A nanobody against spermidine acetyltransferase

The starting design was a 123-residue nanobody, modelled against a bacterial spermidine acetyltransferase from the Terrabacteria group, with its CDR loops resting on a largely acidic surface.

Target sequence: MSIILREINRDNWKECIKLKPDETQVNFVASNVYSLLESKFEPSFFPLAIYSNETMVGFVMYGLDDDDGSWWVIRLMVDQNHQKNGYGKAAMLEAIEILRNKPGCARVFTSYVPENLVAEKLYLSLGFEKTGKIEDGEIVVCLPLDTKIER

Starting design: EVQLVESGGGLVQPGGSLRLSCAASGFLFSSSYRIGWVRRAPGKGEELVARISLAGGKTYYADSVKGRFTISADISKNTAYLQMNSLRVEDTAVYYCARLPRHGSSPRSEFIWGQGTLVTVSS

The predicted pose of the binder on its target:
């Protein structure tokens, strides 16, 4: 399966804010309306729409924490009508590759509320490891990025 | 209930000083947050005046206030401060304290704003 991450702009932002998680998930990730507004005040946050072909299926935002230089996948959501199609995993893989190409990025962080077992399984399956830290009620996990050795 | 309560506003003459306080309740200051001061002057939009990271103490100041305003935080007292010196008539505004997230993903990490405190700089 293939997805593309696209910038959010005047032509697609209205579609993005209509995406909704399943009702049982609304307390796991901030809304896309909030995330887009937040990115206007946080220039180091980079909101992206997840597309499968020409259909917007989700949202992912990555960002630099300019306090300590760490790179984060801050939010990831897949619309309730598009879940269980592997879009979350595909979007995370693409976001990780974007971050691997950032200067000095040796690892990627993300976090999730303990009740979000789907996110936990996803992140662990991608090689994220628990750091042992809990920040504002969220479990922090980290993925070290290896430098490829060409031989 | 998560709240930010500002105090210390008032009327002051040009060249004077004020110290604003922002007391948090319902949550504890932690490295997960930044605290900011945003002002809204009559007829103008919102301006981020100052911001402090609770992780390492990094500060940001708007050019309009650099050298005159100092933001600080006392984690043990769950309180942030804005020391405003050399006040000018242009500094007249309602000043809001805000909790700004660093990277939290859930709705619990959204911006929290106080009700504001009025600062009037007038002769």
């Amino acid at each position: 399966m293939s997805i593309i991450l696209r910038e959010i702009n005047r032509d697609n932002w209205k579609e993005c804010i209509k995406l909704k998680p399943d009702e049982t998930q609304v307390n796991f990730v901030a809304s896309n309306v909030y995330s887009l507004l937040e990115s206007k005040f946080e220039p180091s946050f980079f909101p992206l729409a997840i597309y499968s072909n020409e259909t917007m299926v989700g949202f992912v935002m990555y960002g630099l924490d300019d306090d300590d230089g760490s790179w984060w996948v801050i939010r990831l959501m897949v619309d309730q009508n598009h879940q269980k199609n592997g879009y979350g995993k595909a979007a995370m893989l693409e976001a990780i590759e974007i971050l691997r190409n950032k200067p000095g990025c040796a690892r990627v962080f993300t976090s999730y509320v303990p009740e979000n077992l789907v996110a936990e399984k996803l992140y662990l399956s991608l090689g994220f490891e628990k750091t042992g830290k809990i920040e504002d009620g969220e479990i922090v996990v980290c993925l070290p990025l290896d430098t490829k050795i060409e031989r | 209930e998560v709240q930010l309560v500002e105090s210390g506003g008032g009327l002051v003459q040009p060249g004077g000083s004020l110290r604003l306080s922002c007391a948090a309740s319902g949550f504890l200051f932690s490295s997960s947050y930044r605290i900011g001061w945003v002002r809204r002057a009559p007829g103008k939009g919102e301006e981020l005046v100052a911001r402090i990271s609770l992780a390492g103490g990094k500060t940001y100041y708007a050019d309009s206030v650099k050298g005159r305003f100092t933001i600080s935080a006392d984690i043990s007292k769950n309180t942030a401060y804005l020391q405003m010196n050399s006040l000018r008539v242009e500094d007249t505004a309602v000043y809001y304290c805000a909790r700004l997230p660093r990277h939290g993903s859930s709705p619990r990490s959204e911006f929290i704003w106080g009700q504001g405190t009025l600062v009037t700089v007038s002769s």

Binder Arg34 in CDR1, Arg51 in CDR2 and Arg102 in CDR3 formed salt bridges in a patch made of target Glu42 and Asp65 through Asp68. Further along CDR3, Ser105 and Ser106 hydrogen-bonded to target Glu138, while Phe111 lay against target Glu38 and Phe41. Numbering is sequential along each chain and follows no antibody scheme. Every structure and outcome here reflects a computed view of the interface, and none was measured in a laboratory.

1. The first candidate was H103K/P107L, in CDR3. His103 had hydrogen-bonded to target Asp65 and leaned on Trp72, while Pro107 lay against target Asn27, Val29 and Ala30. With both mutations applied, predicted binding was reduced, and the starting design remained the current lead. The candidate could not be placed reliably. Losing the histidine's packing or the proline's rigidity might have been responsible.

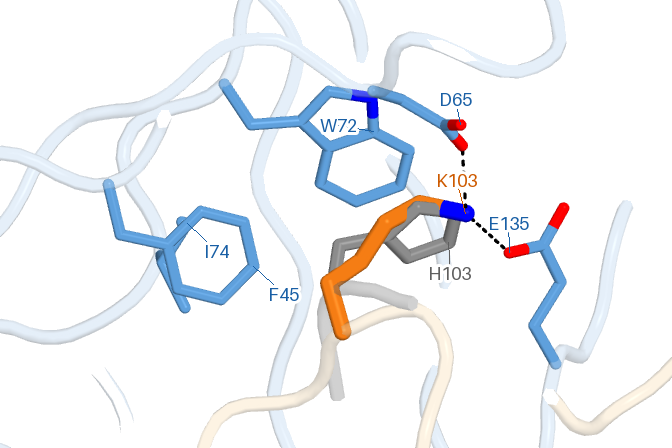
H103K is shown with the old side chain in gray, the new one in orange, and target residues including Asp65, Trp72 and Glu135 in blue. In every panel, a dashed line is a polar contact in that particular model; the text counts only contacts that most of the models share.

2. Next came S106M, at a CDR3 serine that had hydrogen-bonded to target Glu138 through both backbone and side chain. After this mutation, the binder was expected to hold on more loosely than the current lead. No dependable pose emerged, but methionine lacks a hydroxyl and is larger, so it probably suited that carboxylate poorly.

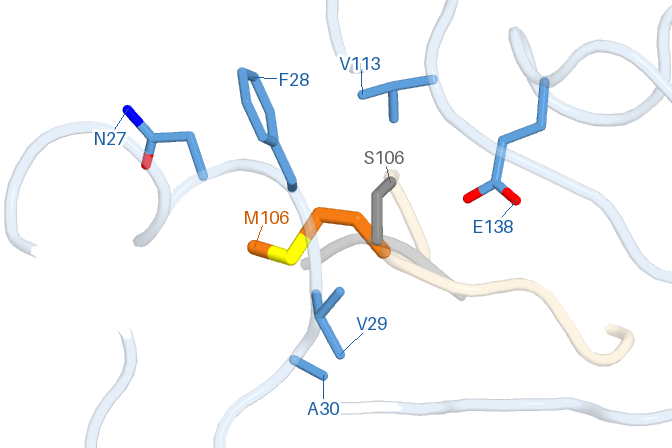
S106M is shown with target Asn27 through Ala30, Val113 and Glu138.

3. A55E changed a CDR2 alanine that only grazed target Asp67. Compared with the current lead, this candidate showed essentially no change in predicted affinity, and it was not kept. Glu55 made no lasting target contact, which suggested that its charge could stay clear of the acidic patch.

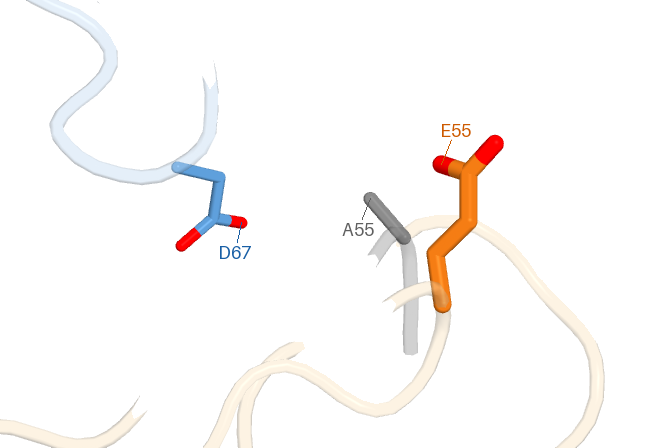
A55E is shown near target Asp67.

4. H103Y/S106L replaced the histidine beside target Asp65 and Trp72 and the serine bonded to target Glu138. Relative to the current lead, the pair weakened the modelled association and was dropped. The new contacts were uncertain. Leucine, like methionine, could not supply the serine's hydroxyl, although the tyrosine may also have contributed.

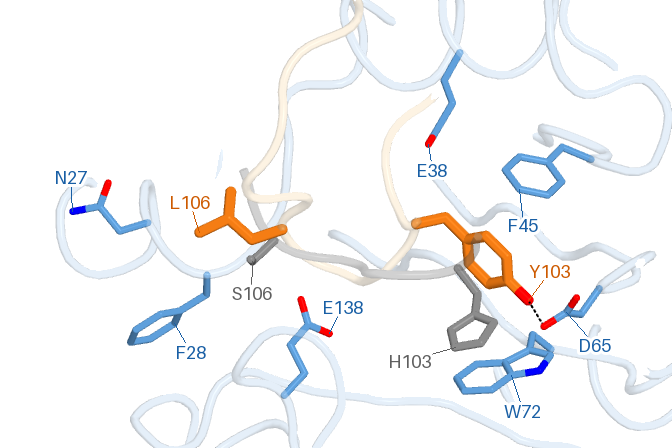
H103Y and S106L are shown with target residues including Asp65, Trp72 and Glu138.

5. R102M/E110F altered CDR3 where Arg102 had formed salt bridges with target Asp65, Asp67 and Asp68, and Glu110 had rested on target Tyr34. For this binder, the combination was predicted to hinder binding, so the current lead stood. There was no trustworthy pose to inspect. Removing a positive charge from among aspartates was a plausible cost, but its effect could not be separated from that of Phe110.

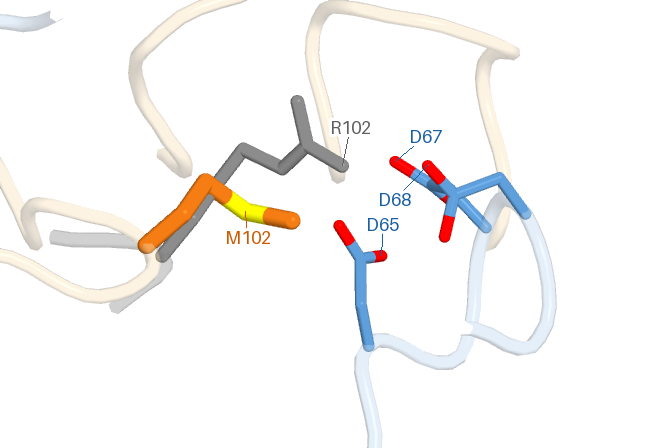
R102M is shown with target Asp65, Asp67 and Asp68.

6. R34N/R102G changed that same arginine along with CDR1 Arg34, which had paired with target Glu42, Asp65, Asp66 and Asp67. With these mutations applied, computed binding was greatly reduced, and neither was kept. The binder's placement was unresolved. Neither asparagine nor glycine carries a charge, so much of the attraction to the acidic patch had presumably gone.

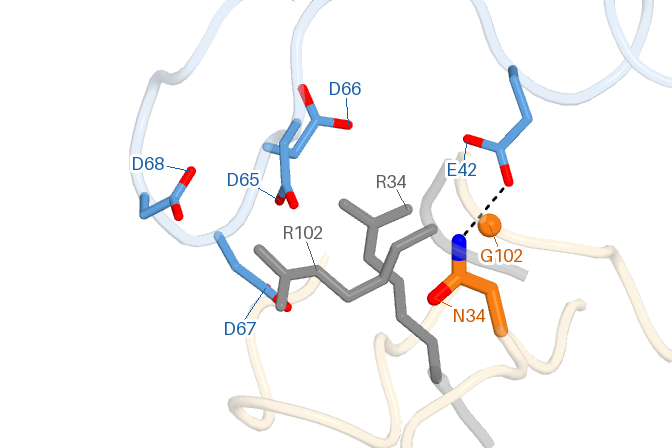
R34N and R102G are shown with target Glu42 and Asp65 through Asp68.

7. S53R/S106R replaced CDR2 Ser53, which had hydrogen-bonded to target Asp67, and Ser106, the partner of target Glu138. Afterward, the binder was predicted to hold on far more loosely than the current lead, which stayed in place. No reliable geometry was available. Arginine might seem a natural partner for these acids, but one or both sites may have lacked room for it.

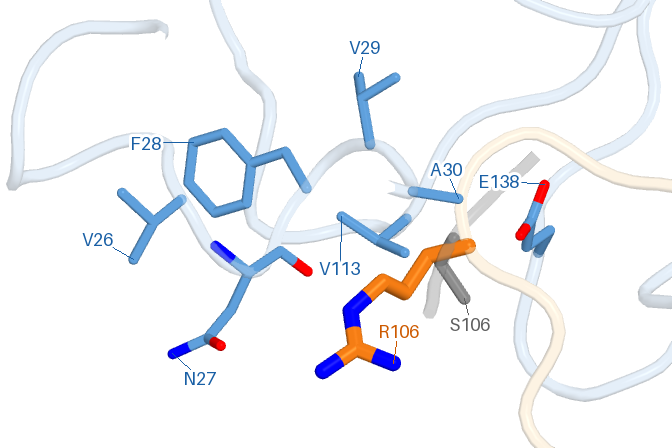
S106R is shown with target Val26 through Ala30, Val113 and Glu138.

8. The next candidate was K58I/S105P. CDR2 Lys58 had hydrogen-bonded to the backbone of target Asp66. Ser105 had bonded through its backbone to target Ala30, Arg75 and Glu138, and through its hydroxyl to target Glu138 and the Ser111 backbone. Compared with the current lead, the candidate showed a loss of predicted affinity and was set aside. Ile58 rested on target Asp67, while Pro105 kept the bonds to target Ala30 and Arg75 but merely packed against Ser111 and Glu138. Proline has neither a hydroxyl nor a backbone NH to donate, a likely cost, though Ile58 could have shared the blame.

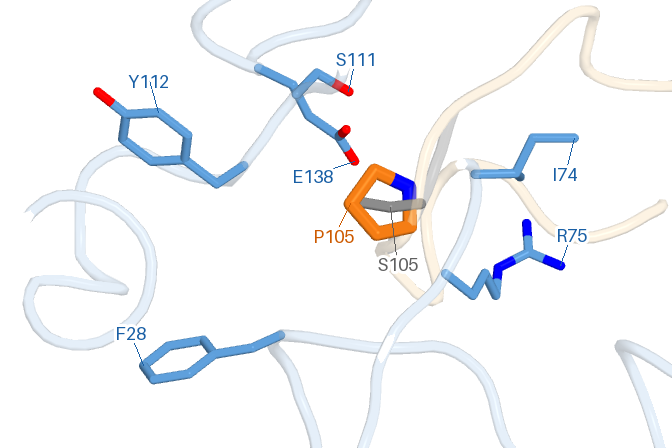
S105P is shown with target residues including Arg75, Ser111 and Glu138.

9. R102H/S106M revisited the arginine among target Asp65, Asp67 and Asp68 and the serine at target Glu138. Relative to the current lead, it weakened the computed association and was not retained. The pose was again uncertain. S106M had been unfavorable alone, so this said little about histidine, although that shorter, mostly neutral residue seemed an unlikely substitute for arginine.

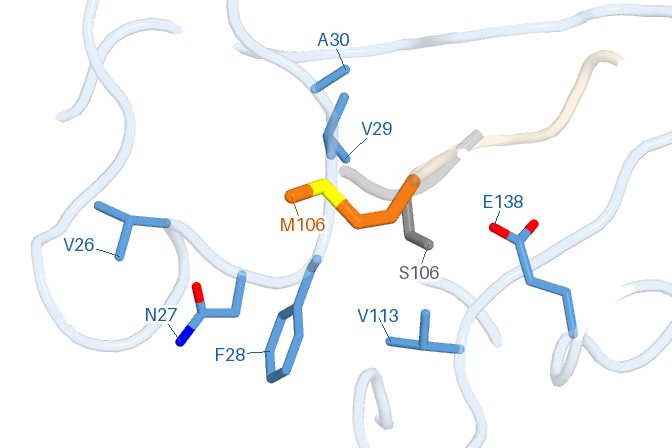
S106M is shown beside target Val26 through Ala30, Val113 and Glu138.

10. P101A changed a CDR3 proline that only brushed target Glu38 and Glu42. For this binder, the mutation was predicted to help binding, and the candidate became the current lead. Ala101 itself made only glancing contact with those residues and target Phe45. Elsewhere, binder Pro107 gained packing against target Phe28, Ser109 a hydrogen bond to target Arg75, and Glu110 a bond to the target Ser31 backbone. Releasing the proline's constraint probably let the loop settle more closely.

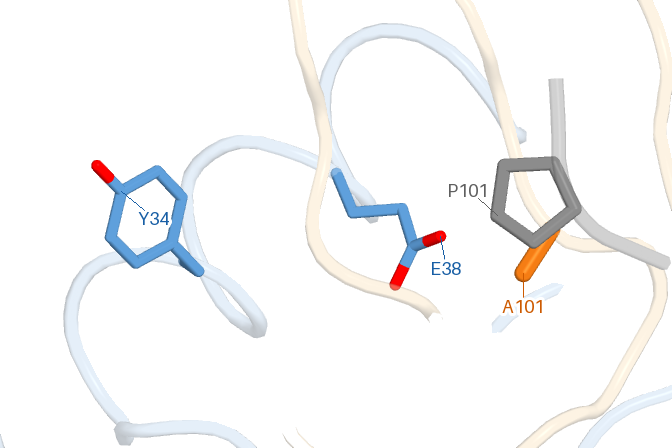
P101A is shown with target Tyr34 and Glu38.

11. On that background came Y33K/S105N. CDR1 Tyr33 had hydrogen-bonded to target Asp136, and Ser105 to target Ala30, Arg75, Ser111 and Glu138. With the pair applied, predicted binding fell sharply, and the current lead was unchanged. Lys33 formed a salt bridge with target Asp136. Asn105 kept several of the serine's bonds but lost the side-chain bond to target Glu138 and only packed against Arg75, while binder Pro107 lost contact with target Phe28. The larger amide may have disturbed a snug turn, though removing the tyrosine ring could also have mattered.

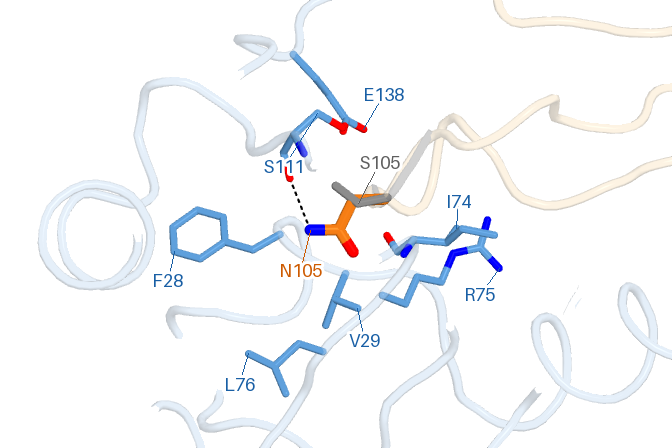
S105N is shown with target residues including Phe28, Arg75, Ser111 and Glu138.

12. K58T replaced the lysine that reached the backbone of target Asp66. After this mutation, the binder was expected to hold on about as tightly as the current lead, which was retained. Thr58 hydrogen-bonded to target Asp67 instead. Binder His103 gained a bond to target Glu135, and Ser109 lost its bond to target Arg75, so the exchanges apparently balanced.

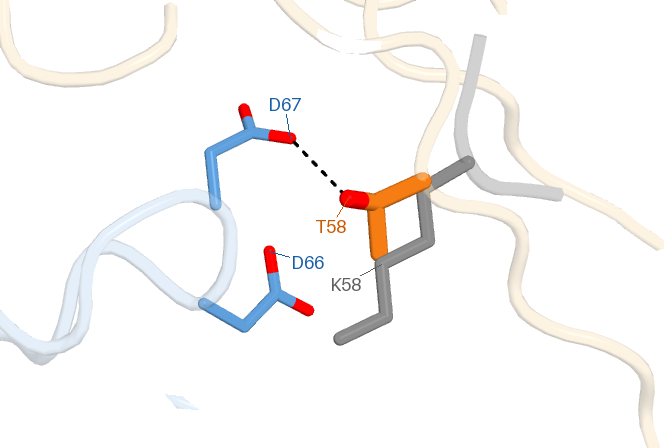
K58T is shown with target Asp66 and Asp67.

13. L28T/F111M changed CDR1 Leu28, which had no persistent target contact, and CDR3 Phe111, which in the current lead lay against target Leu37 and Phe41. In comparison, this candidate showed a gain in predicted affinity and became the current lead. Thr28 still had no stable partner. Met111 packed against target Leu37, Glu38 and Phe41, and its backbone bonded to Glu38. Binder His103 gained a hydrogen bond to target Glu135 and Arg108 to the target Asp136 backbone, while Ser105 lost its bond to target Arg75. Flexible methionine may have fitted this helix better, but neither mutation was tested alone.

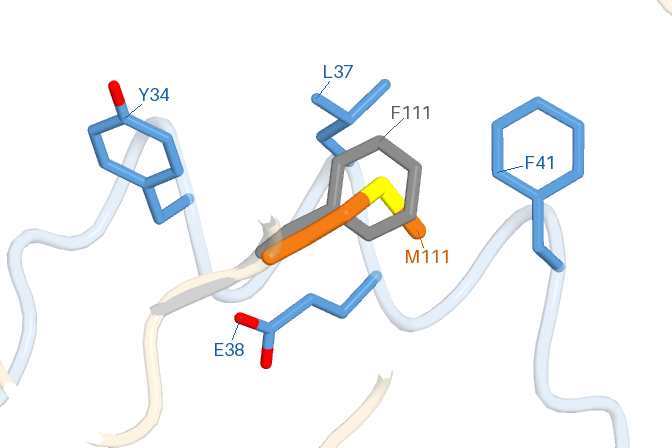
F111M is shown with target Tyr34, Leu37, Glu38 and Phe41.

14. K58T/H103R changed the lysine bonded to the target Asp66 backbone and the histidine that now touched target Asp65 and Trp72 and bonded to Glu135. Relative to the current lead, the pair strengthened the predicted association, and both were carried forward. Thr58 lay against target Asp66 and hydrogen-bonded to Asp67. Arg103 stayed against target Trp72 while forming salt bridges with Asp65, Asp68 and Glu135. Since K58T alone had been neutral on an earlier lead, arginine was the likelier contributor. Its broad guanidinium group may span these acids better than lysine could, although the earlier H103K result was confounded by P107L.

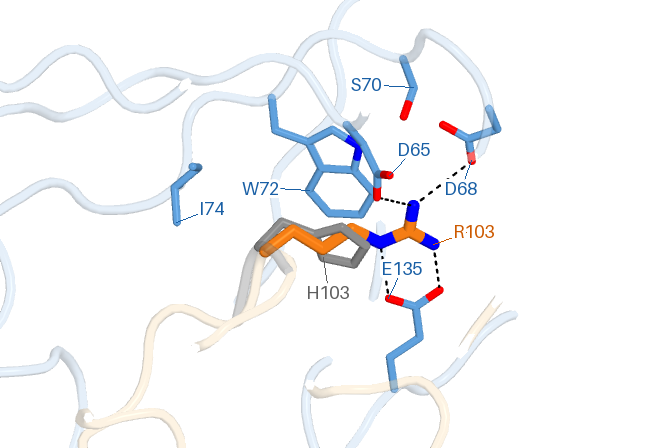
H103R is shown with target residues including Asp65, Asp68, Trp72 and Glu135.

15. R34Y/G104H replaced the arginine paired with target Glu42, Asp65 and Asp66, and a CDR3 glycine whose backbone bonded to target Arg75. For this binder, the combination was predicted to hinder binding severely, and it was dropped. Tyr34 touched target Glu42 and hydrogen-bonded to Asp66, while His104 added a side-chain bond to target Arg75. Salt bridges vanished at position 34, between binder Glu46 and target Lys40, and between binder Arg102 and target Asp68. Contacts gained here and elsewhere probably could not repay those losses, and replacing glycine may also have strained the loop.

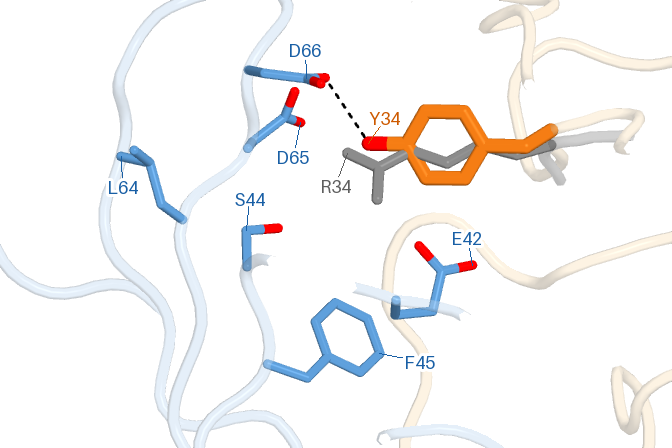
R34Y is shown with target residues including Glu42, Asp65 and Asp66.

The best design overall was candidate 14, carrying L28T/K58T/P101A/H103R/F111M. Its interface was modelled with confidence, and its predicted binding was far better than that of the starting design.

Final design: EVQLVESGGGLVQPGGSLRLSCAASGFTFSSSYRIGWVRRAPGKGEELVARISLAGGTTYYADSVKGRFTISADISKNTAYLQMNSLRVEDTAVYYCARLARRGSSPRSEMIWGQGTLVTVSS

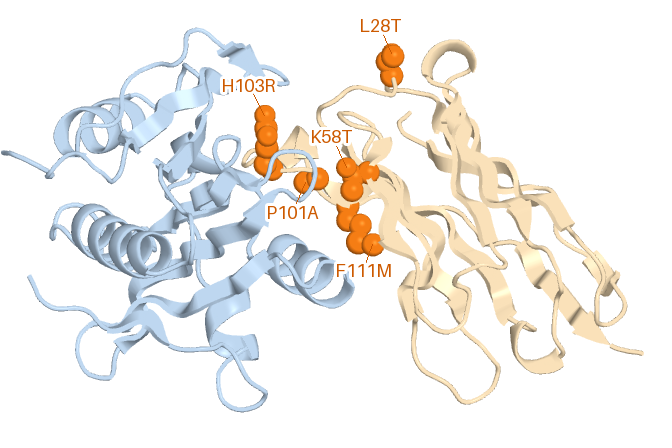
The final complex is shown with the target in pale blue, the binder in pale orange, and side chains that differ from the start as orange spheres.

The predictions favored arginines at binder positions 34, 51, 102 and 103, facing target Glu42, Asp65 through Asp68, and Glu135, with Ser53 and Thr58 offering hydroxyls to target Asp67. They favored a compact turn from Gly104 to Pro107, whose serines held target Glu138, and alanine over proline at 101. The preferred design also put a flexible hydrophobic residue at 111, beside target Leu37 and Phe41, with framework Val38 and Leu48 touching that same phenylalanine. The changes to avoid, judged mostly from paired mutations, were removing the charge at 34 or 102 and putting larger residues in place of Gly104, Ser105 or Ser106, even when the replacement offered a complementary charge.